Changing a minibinder against a PadR family regulator

The starting design is a 94-residue, three-helix minibinder modelled against a PadR family transcriptional regulator from Streptosporangium canum. Every structure and outcome here is a model's prediction, and none comes from a laboratory measurement.

Target: MVVNVEQRTSLYRTIDRLAEAGLVAVLDTERDHAYPERTVYEVTDAGREAAREWLVDLLAVPKREFPQFPAALSHLLLSPEAIPDLLERRLAAVTASTAKLQAALTGQAEGGLHRAGLLELEYLHAVAVAEDRWLAVLIDDLRSGRLAWSPADFADPQ

Starting design: DEPIREFLDDLQESSDIFRENPSPDGMEAYGKISKLFLSIFAAVAAIDRAEEAERSGASEEELEAEKEEAAARVEKTRALAAEVAAILLKILNQ

In silico complex, binder last:
């Protein structure tokens, strides 16, 4: 697997975090001492509460996001004849992503990951399936003529 | 408190990297990180149970059982953390 410079930095930081938390003793040629050993068992009451709050916040509070594709849908300035080919390119990518997510679900389950650890993949797969279906319907509506417009439809918006 | 949140955030960022660009080694890393997350929170819960048993005056037998379970979860978490570190180092050396 090939990782870029930013990804390499992130992975090294995670290794350092594991060592700082006392979960891994890191001894390498560039350092003469191990990080102080710590375990989850040695984390203070405050540390355990912080971990719980981290999870609760992520589950309960939707983060505000600005996804680009829905925003692009609000600016359909192209003719309806030009759009289906573009959306079919997107659909192909979404279909491939759906297949990769299904394979990851199957592979991780066969590797013994508890279903509680599969929920992220289940969610992402469900979203990909929904987008796949929505795109297919929209493309068919455009190609069939059930959805059409002209510049005149928007010439005098009031 | 902030160190724990930064640790969890960084671990999640590594999980995201492998989920987005899967390869055989990346899928292995993703799976091990997922197992580590589960183990961390299981250990937190086990430690909380042992402390509650002590606070509530549970029998010596119950308290010892809860402490043994917490210790086992911590040890499992350490083993998983070592596996995660090993796969990350393997990928970084490619």

The binder's first helix runs past the target's Arg13, Thr14, Arg17 and Trp54. Its second reaches from the target's Gln108 and Leu113 to Arg48, and its third rests on a hydrophobic strip that includes the target's Ile15, Leu18 and Leu23. Each mutant is compared with the baseline, the best design up to that point. Changes always refer to binder positions.

1. What does F7H/I40K/E51A/K67I do? The binder's Phe7 packs on the target's Arg17, Leu18 and Leu23, and Glu51 pairs with target Arg48, while Ile40 and Lys67 have no steady contact. The mutant is far less likely to bind, by the model, and has no reliable pose. A more polar ring against leucines or the missing acid could be responsible, but neither is tested alone.

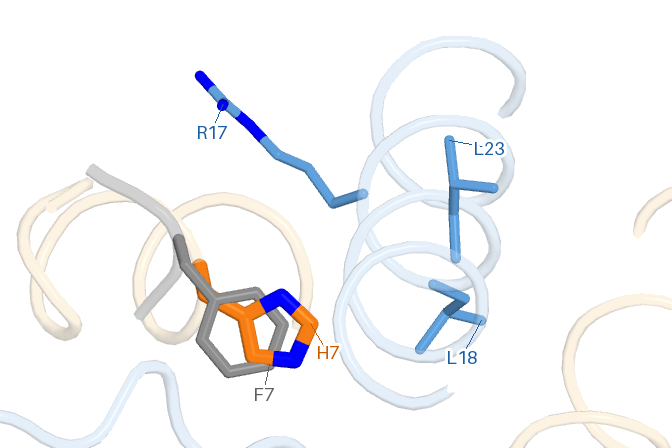
F7H beside target Arg17, Leu18 and Leu23, with the old side chain gray, the new one orange and target residues blue. Only one of the repeated predictions is pictured each time, with dashes for its possible hydrogen bonds; only those that persist from model to model count as bonds in the text.

2. How does D48Y fare? Asp48, on the binder's second helix, forms salt bridges with the target's Arg48 and Arg52. The change is predicted to weaken binding, and the model cannot place the mutant with confidence. Neutral, bulky tyrosine probably cannot replace a carboxylate between arginines.

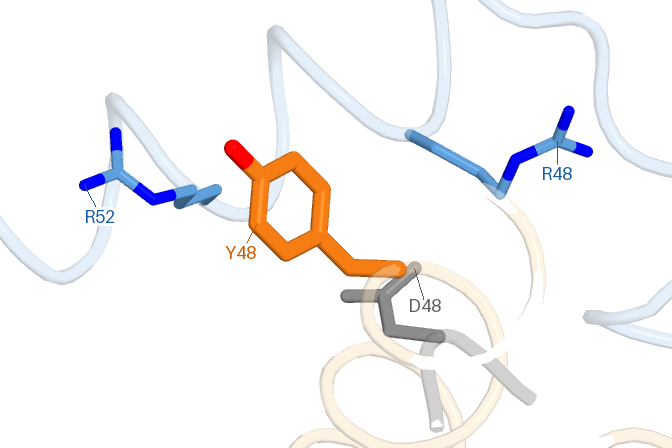
D48Y with target Arg48 and Arg52.

3. What follows from E51D/L92F? The binder's Glu51 lies near target Arg48 and the like-charged Asp45, and its Leu92 packs on target Arg8, Leu11 and Tyr12. Predicted binding is about the same, so the baseline stays. The shorter acid keeps both charge interactions. Phe92 still touches Arg8 and Tyr12 but loses Leu11 and a backbone hydrogen bond to Arg8, suggesting some latitude near the binder's end.

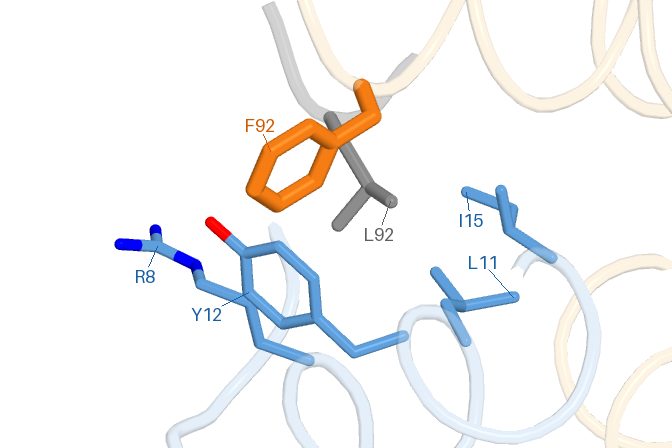
L92F among target Arg8, Leu11, Tyr12 and Ile15.

4. What about F37Y/D48L/A82S/L92F? The binder's Phe37 rests on target Trp54 and its Ala82 grazes target Val24; Asp48 and Leu92 sit as just described. The combination is computed to be strongly unfavorable, with no dependable pose. Removing Asp48's charge is a plausible cause, given mutant 2, though the other changes may contribute.

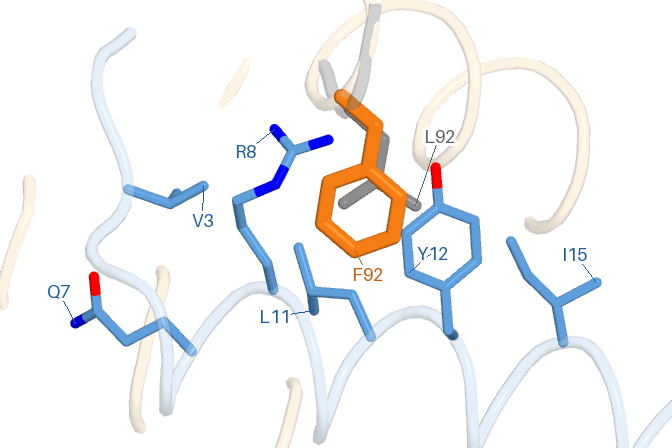
L92F laid onto the earlier design's pose, near target Arg8, Leu11 and Tyr12.

5. How does Y30W compare? The binder's Tyr30 packs on target Gln108 and Leu121 and hydrogen-bonds to target Glu120. The change is computed to be neutral and is not kept. Tryptophan loses the hydrogen bond but adds packing on target Leu113, which may be an even trade.

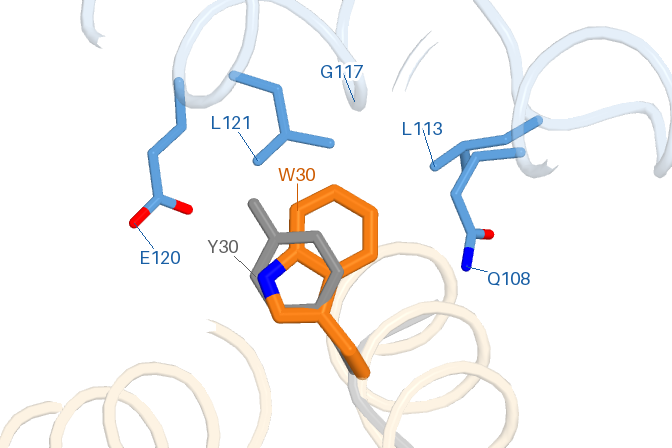
Y30W with target Gln108, Leu113, Glu120 and Leu121.

6. What happens with S14A? Ser14, on the binder's first helix, touches and hydrogen-bonds to target Thr14. By the model, the mutant is about as likely to bind as the baseline, which stands. Alanine only brushes target Leu11 and Thr14, so the hydroxyl seems dispensable.

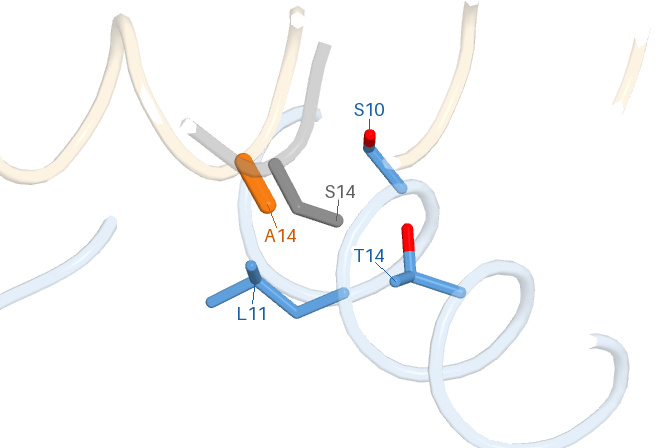
S14A beside target Ser10, Leu11 and Thr14.

7. What is the effect of I47G? Ile47, on the binder's second helix, packs against target Arg48. The change is predicted to strengthen binding, and this mutant becomes the baseline. Glycine hardly reaches the arginine and no new contact appears, so the contacts do not explain the gain.

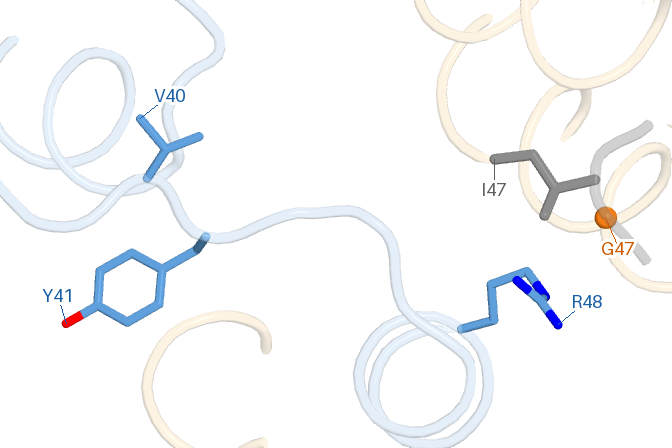
I47G near target Val40, Tyr41 and Arg48.

8. Where does I4A/E6R/F7Y/R19E lead? The binder's Ile4 packs on target Ala50 and Ala51, and Phe7 on target Arg17, Leu18 and Leu23. Its Glu6 pairs with target Arg17 and its Arg19 with target Glu120. Predicted binding is much weaker, and no pose is trustworthy. Both charge reversals would turn attraction into repulsion, a likely cause, though the smaller side chain at position 4 may also cost packing.

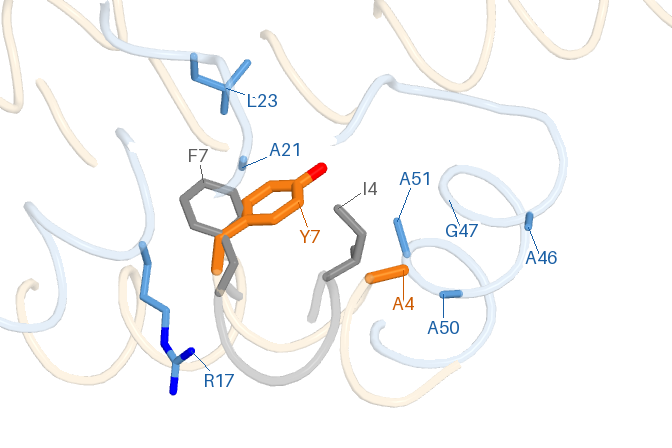
F7Y and I4A laid onto the earlier design's pose, near target Arg17, Leu23, Ala50 and Ala51.

9. What does I4M/R5K bring? In the baseline, the binder's Ile4 touches target Ala50 and Ala51, while Arg5 lies on target Trp54, close to the like-charged target Lys63. The pair is computed to be favorable and is carried forward. Met4 extends the packing to target Gly47. Lys5 keeps Trp54, adds Ala50 and forms a salt bridge with target Glu53. Flexible methionine and a better-placed positive charge may both help, but their shares are unknown.

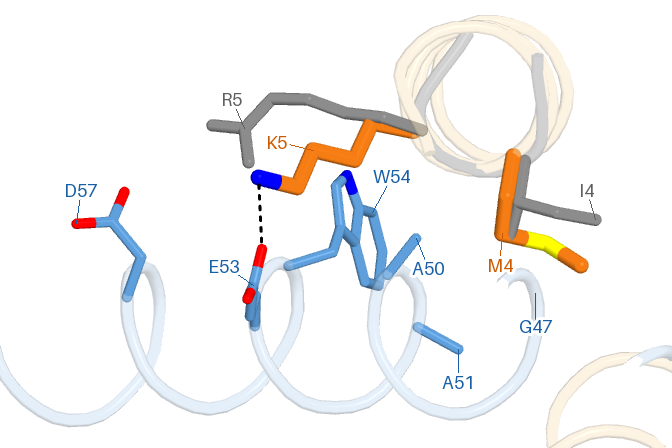
I4M and R5K with target Gly47, Ala50, Ala51, Glu53 and Trp54.

10. How does F7Y/F41W turn out? The binder's Phe7 sits on target Arg17, Leu18 and Leu23, and its Phe41 on target Ala51, Trp54 and Leu55. Predicted binding barely moves, and the baseline is retained. Tyr7 trades Leu18 for target Gly22, and Trp41 keeps the same partners. Both sites appear to accept a larger aromatic, so tyrosine alone is unlikely to explain mutant 8.

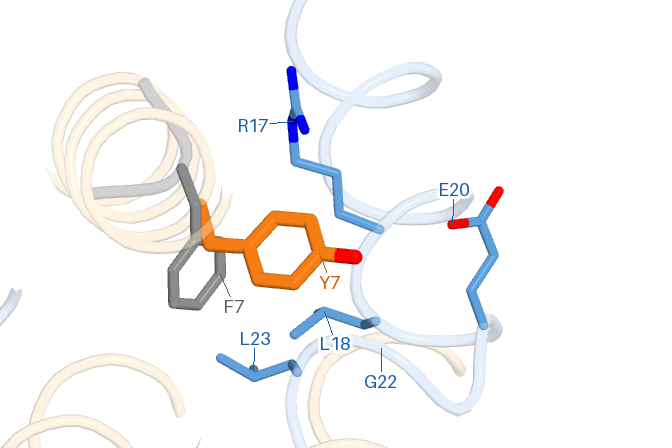
F7Y beside target Arg17, Leu18, Gly22 and Leu23.

11. What comes of G31S? Gly31, on the binder's second helix, lightly touches target Gln108 and Leu113. This mutant is less likely to bind, by the model. Serine gains a hydrogen bond to Gln108, while far away the binder's Ala85 loses target Val24 and its Leu89 picks up target Leu27. The added side chain may nudge the whole binder, though the contacts give no clear reason.

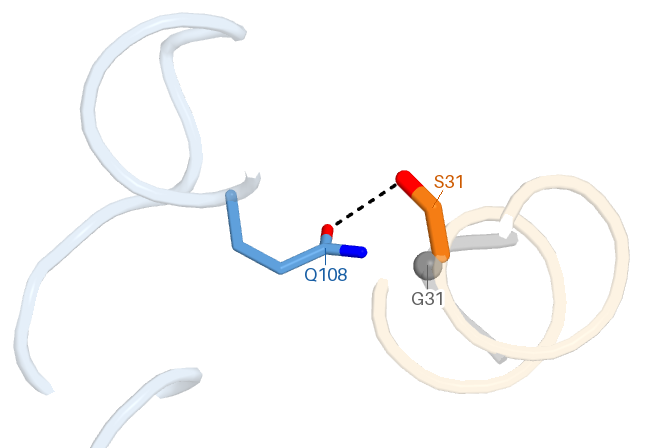
G31S with target Gln108.

12. What does L8G/G47A do? The binder's Leu8 packs on target Ala51 and Trp54, and its Gly47 just grazes target Arg48. The changes are predicted to weaken binding greatly, leaving the pose uncertain. Glycine at position 8 would remove hydrophobic packing and could loosen the helix, though Ala47 cannot be ruled out.

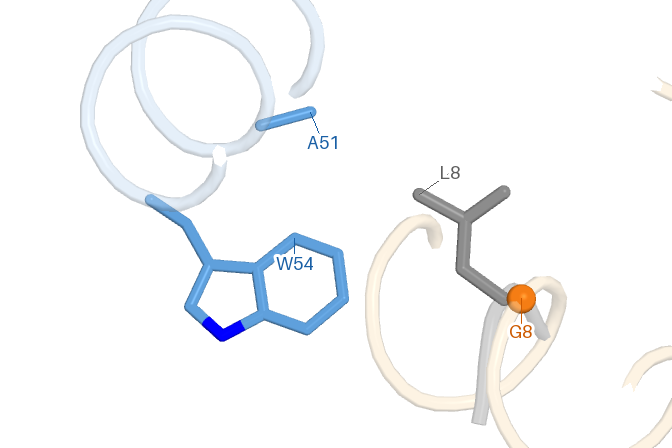
L8G beside target Ala51 and Trp54.

13. And L8F, at the same binder leucine against target Ala51 and Trp54? The change is computed to be unfavorable. Phenylalanine keeps Trp54 but loses Ala51. Nearby, the binder's Lys5 loses its salt bridge to target Glu53, and its Asp9 loses a hydrogen bond to Trp54. The ring probably fits poorly and displaces this end of the helix.

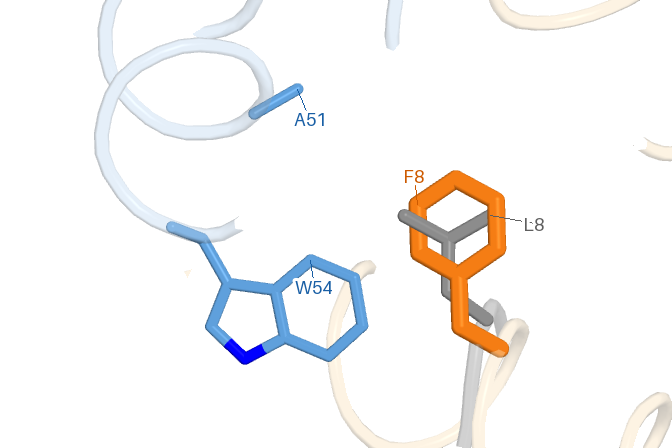
L8F beside target Ala51 and Trp54.

14. How does R78W/L88W fare? On the binder's third helix, Arg78 packs on target Leu23, and Leu88 on target Thr14 and Ile15. By the model, binding becomes less likely. Trp78 moves to target Ala21 and Gly22, and Trp88 adds target Leu18, but the binder's Phe7 and Ala81 also lose Leu23. The added bulk may pry the binder off that leucine, and either tryptophan could be responsible.

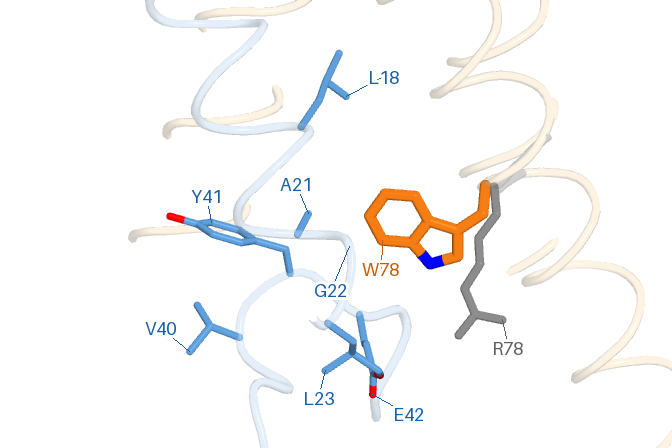
R78W near target Ala21, Gly22 and Leu23.

15. What is the result of K76N? Lys76, on the binder's third helix, has no lasting contact with the target. The change is computed to make little difference and is set aside. Asparagine makes no steady contact either, as expected for a position outside the interface.

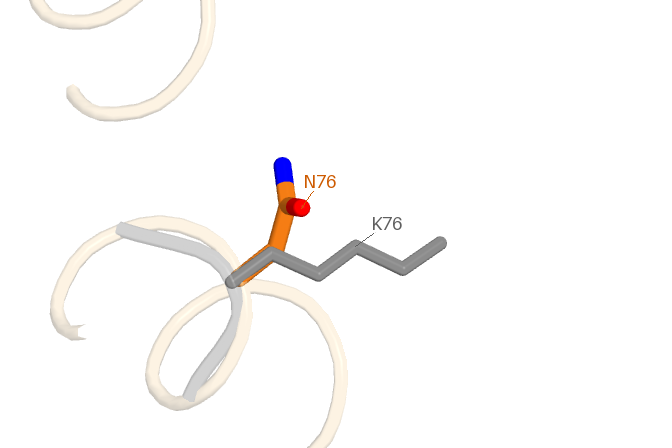
K76N, with no target residue close enough to be drawn.

16. What happens with L8V? The binder's Leu8 still lies against target Ala51 and Trp54. Valine is predicted to weaken binding. It touches only Trp54, the binder's Met4 and Lys5 both lose target Ala50, and the salt bridge to target Glu53 disappears. Since larger and smaller replacements both fall short, leucine's particular length and shape seem to matter.

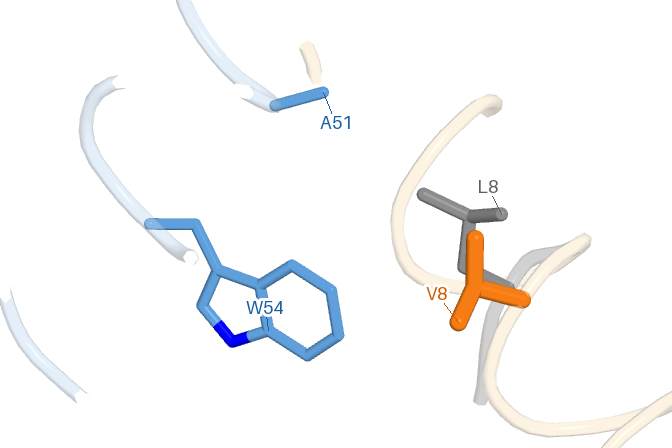
L8V beside target Ala51 and Trp54.

17. What follows from F7L/S15K/E54K/V74H? The binder's Phe7 packs on target Arg17, Leu18 and Leu23, and its Ser15 skims target Glu120; Glu54 and Val74 have no steady partners. The mutant is more likely to bind, by the model, and becomes the baseline. Lys15 forms a salt bridge with Glu120, and His74 packs on target Val40 and hydrogen-bonds to target Glu42. Leu7 gives up Leu23, while Lys54 makes no steady contact. The new polar links to target acids plausibly supply the gain, but no change is isolated.

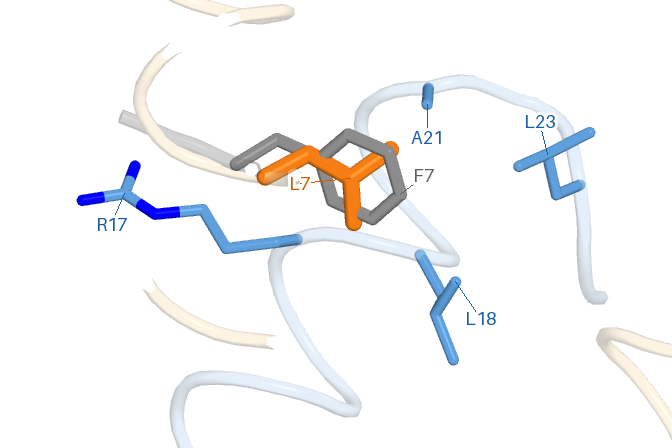
F7L with target Arg17, Leu18, Ala21 and Leu23.

18. How does F18V compare? Phe18, on the binder's first helix, packs on target Met1 and Leu11. Predicted binding is essentially unchanged, and the baseline holds. Valine keeps only Met1, but the binder's Ile17 now touches Leu11, perhaps making up the difference.

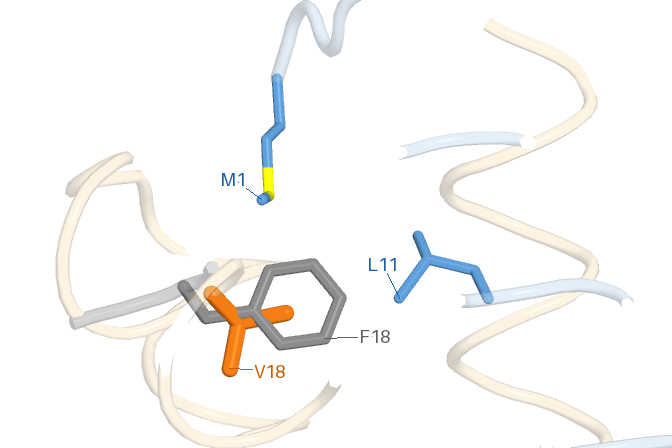
F18V with target Met1 and Leu11.

The best design overall is mutant 17, which carries I4M/R5K/F7L/S15K/I47G/E54K/V74H. It is far more likely to bind than the starting design, by the model, and its interface is predicted with confidence.

Final design: DEPMKELLDDLQESKDIFRENPSPDGMEAYGKISKLFLSIFAAVAAGDRAEEAKRSGASEEELEAEKEEAAARHEKTRALAAEVAAILLKILNQ

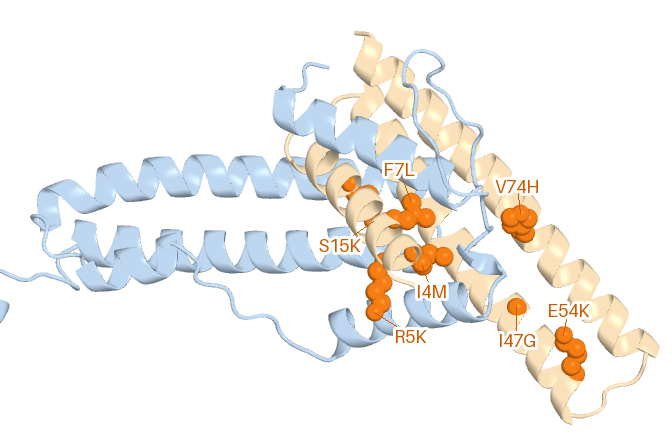
The final complex, with the target pale blue, the binder pale orange and side chains that differ from the start as orange spheres.

Against this target, the predictions favor closely fitted hydrophobic side chains bordered by complementary charges. The patch around the target's Ala50, Ala51 and Trp54 takes leucine at binder position 8, supported by Met4, Phe37 and an aromatic at 41. The strip from target Leu11 to Leu23 is covered by the binder's Leu7, Leu88 and Leu92, with some freedom at 7 and 92. An aromatic at binder position 30 covers target Leu121.

The target's arginines are best met by acids: binder Asp48 for Arg48 and Arg52, and binder Glu6 and Asp10 around Arg13 and Arg17. Its glutamates suit basic or hydrogen-bonding partners: binder Lys5 for Glu53, Lys15 and Arg19 for Glu120, and His74 for Glu42, although none of these is tested alone. Glycine is favored over isoleucine at binder position 47 and over serine at 31.

The predictions argue against replacing the binder's Asp48 with a neutral side chain, resizing Leu8, or placing tryptophans at both 78 and 88. Reversing the charges at 6 and 19 also looks costly, though that evidence comes from one combined mutant.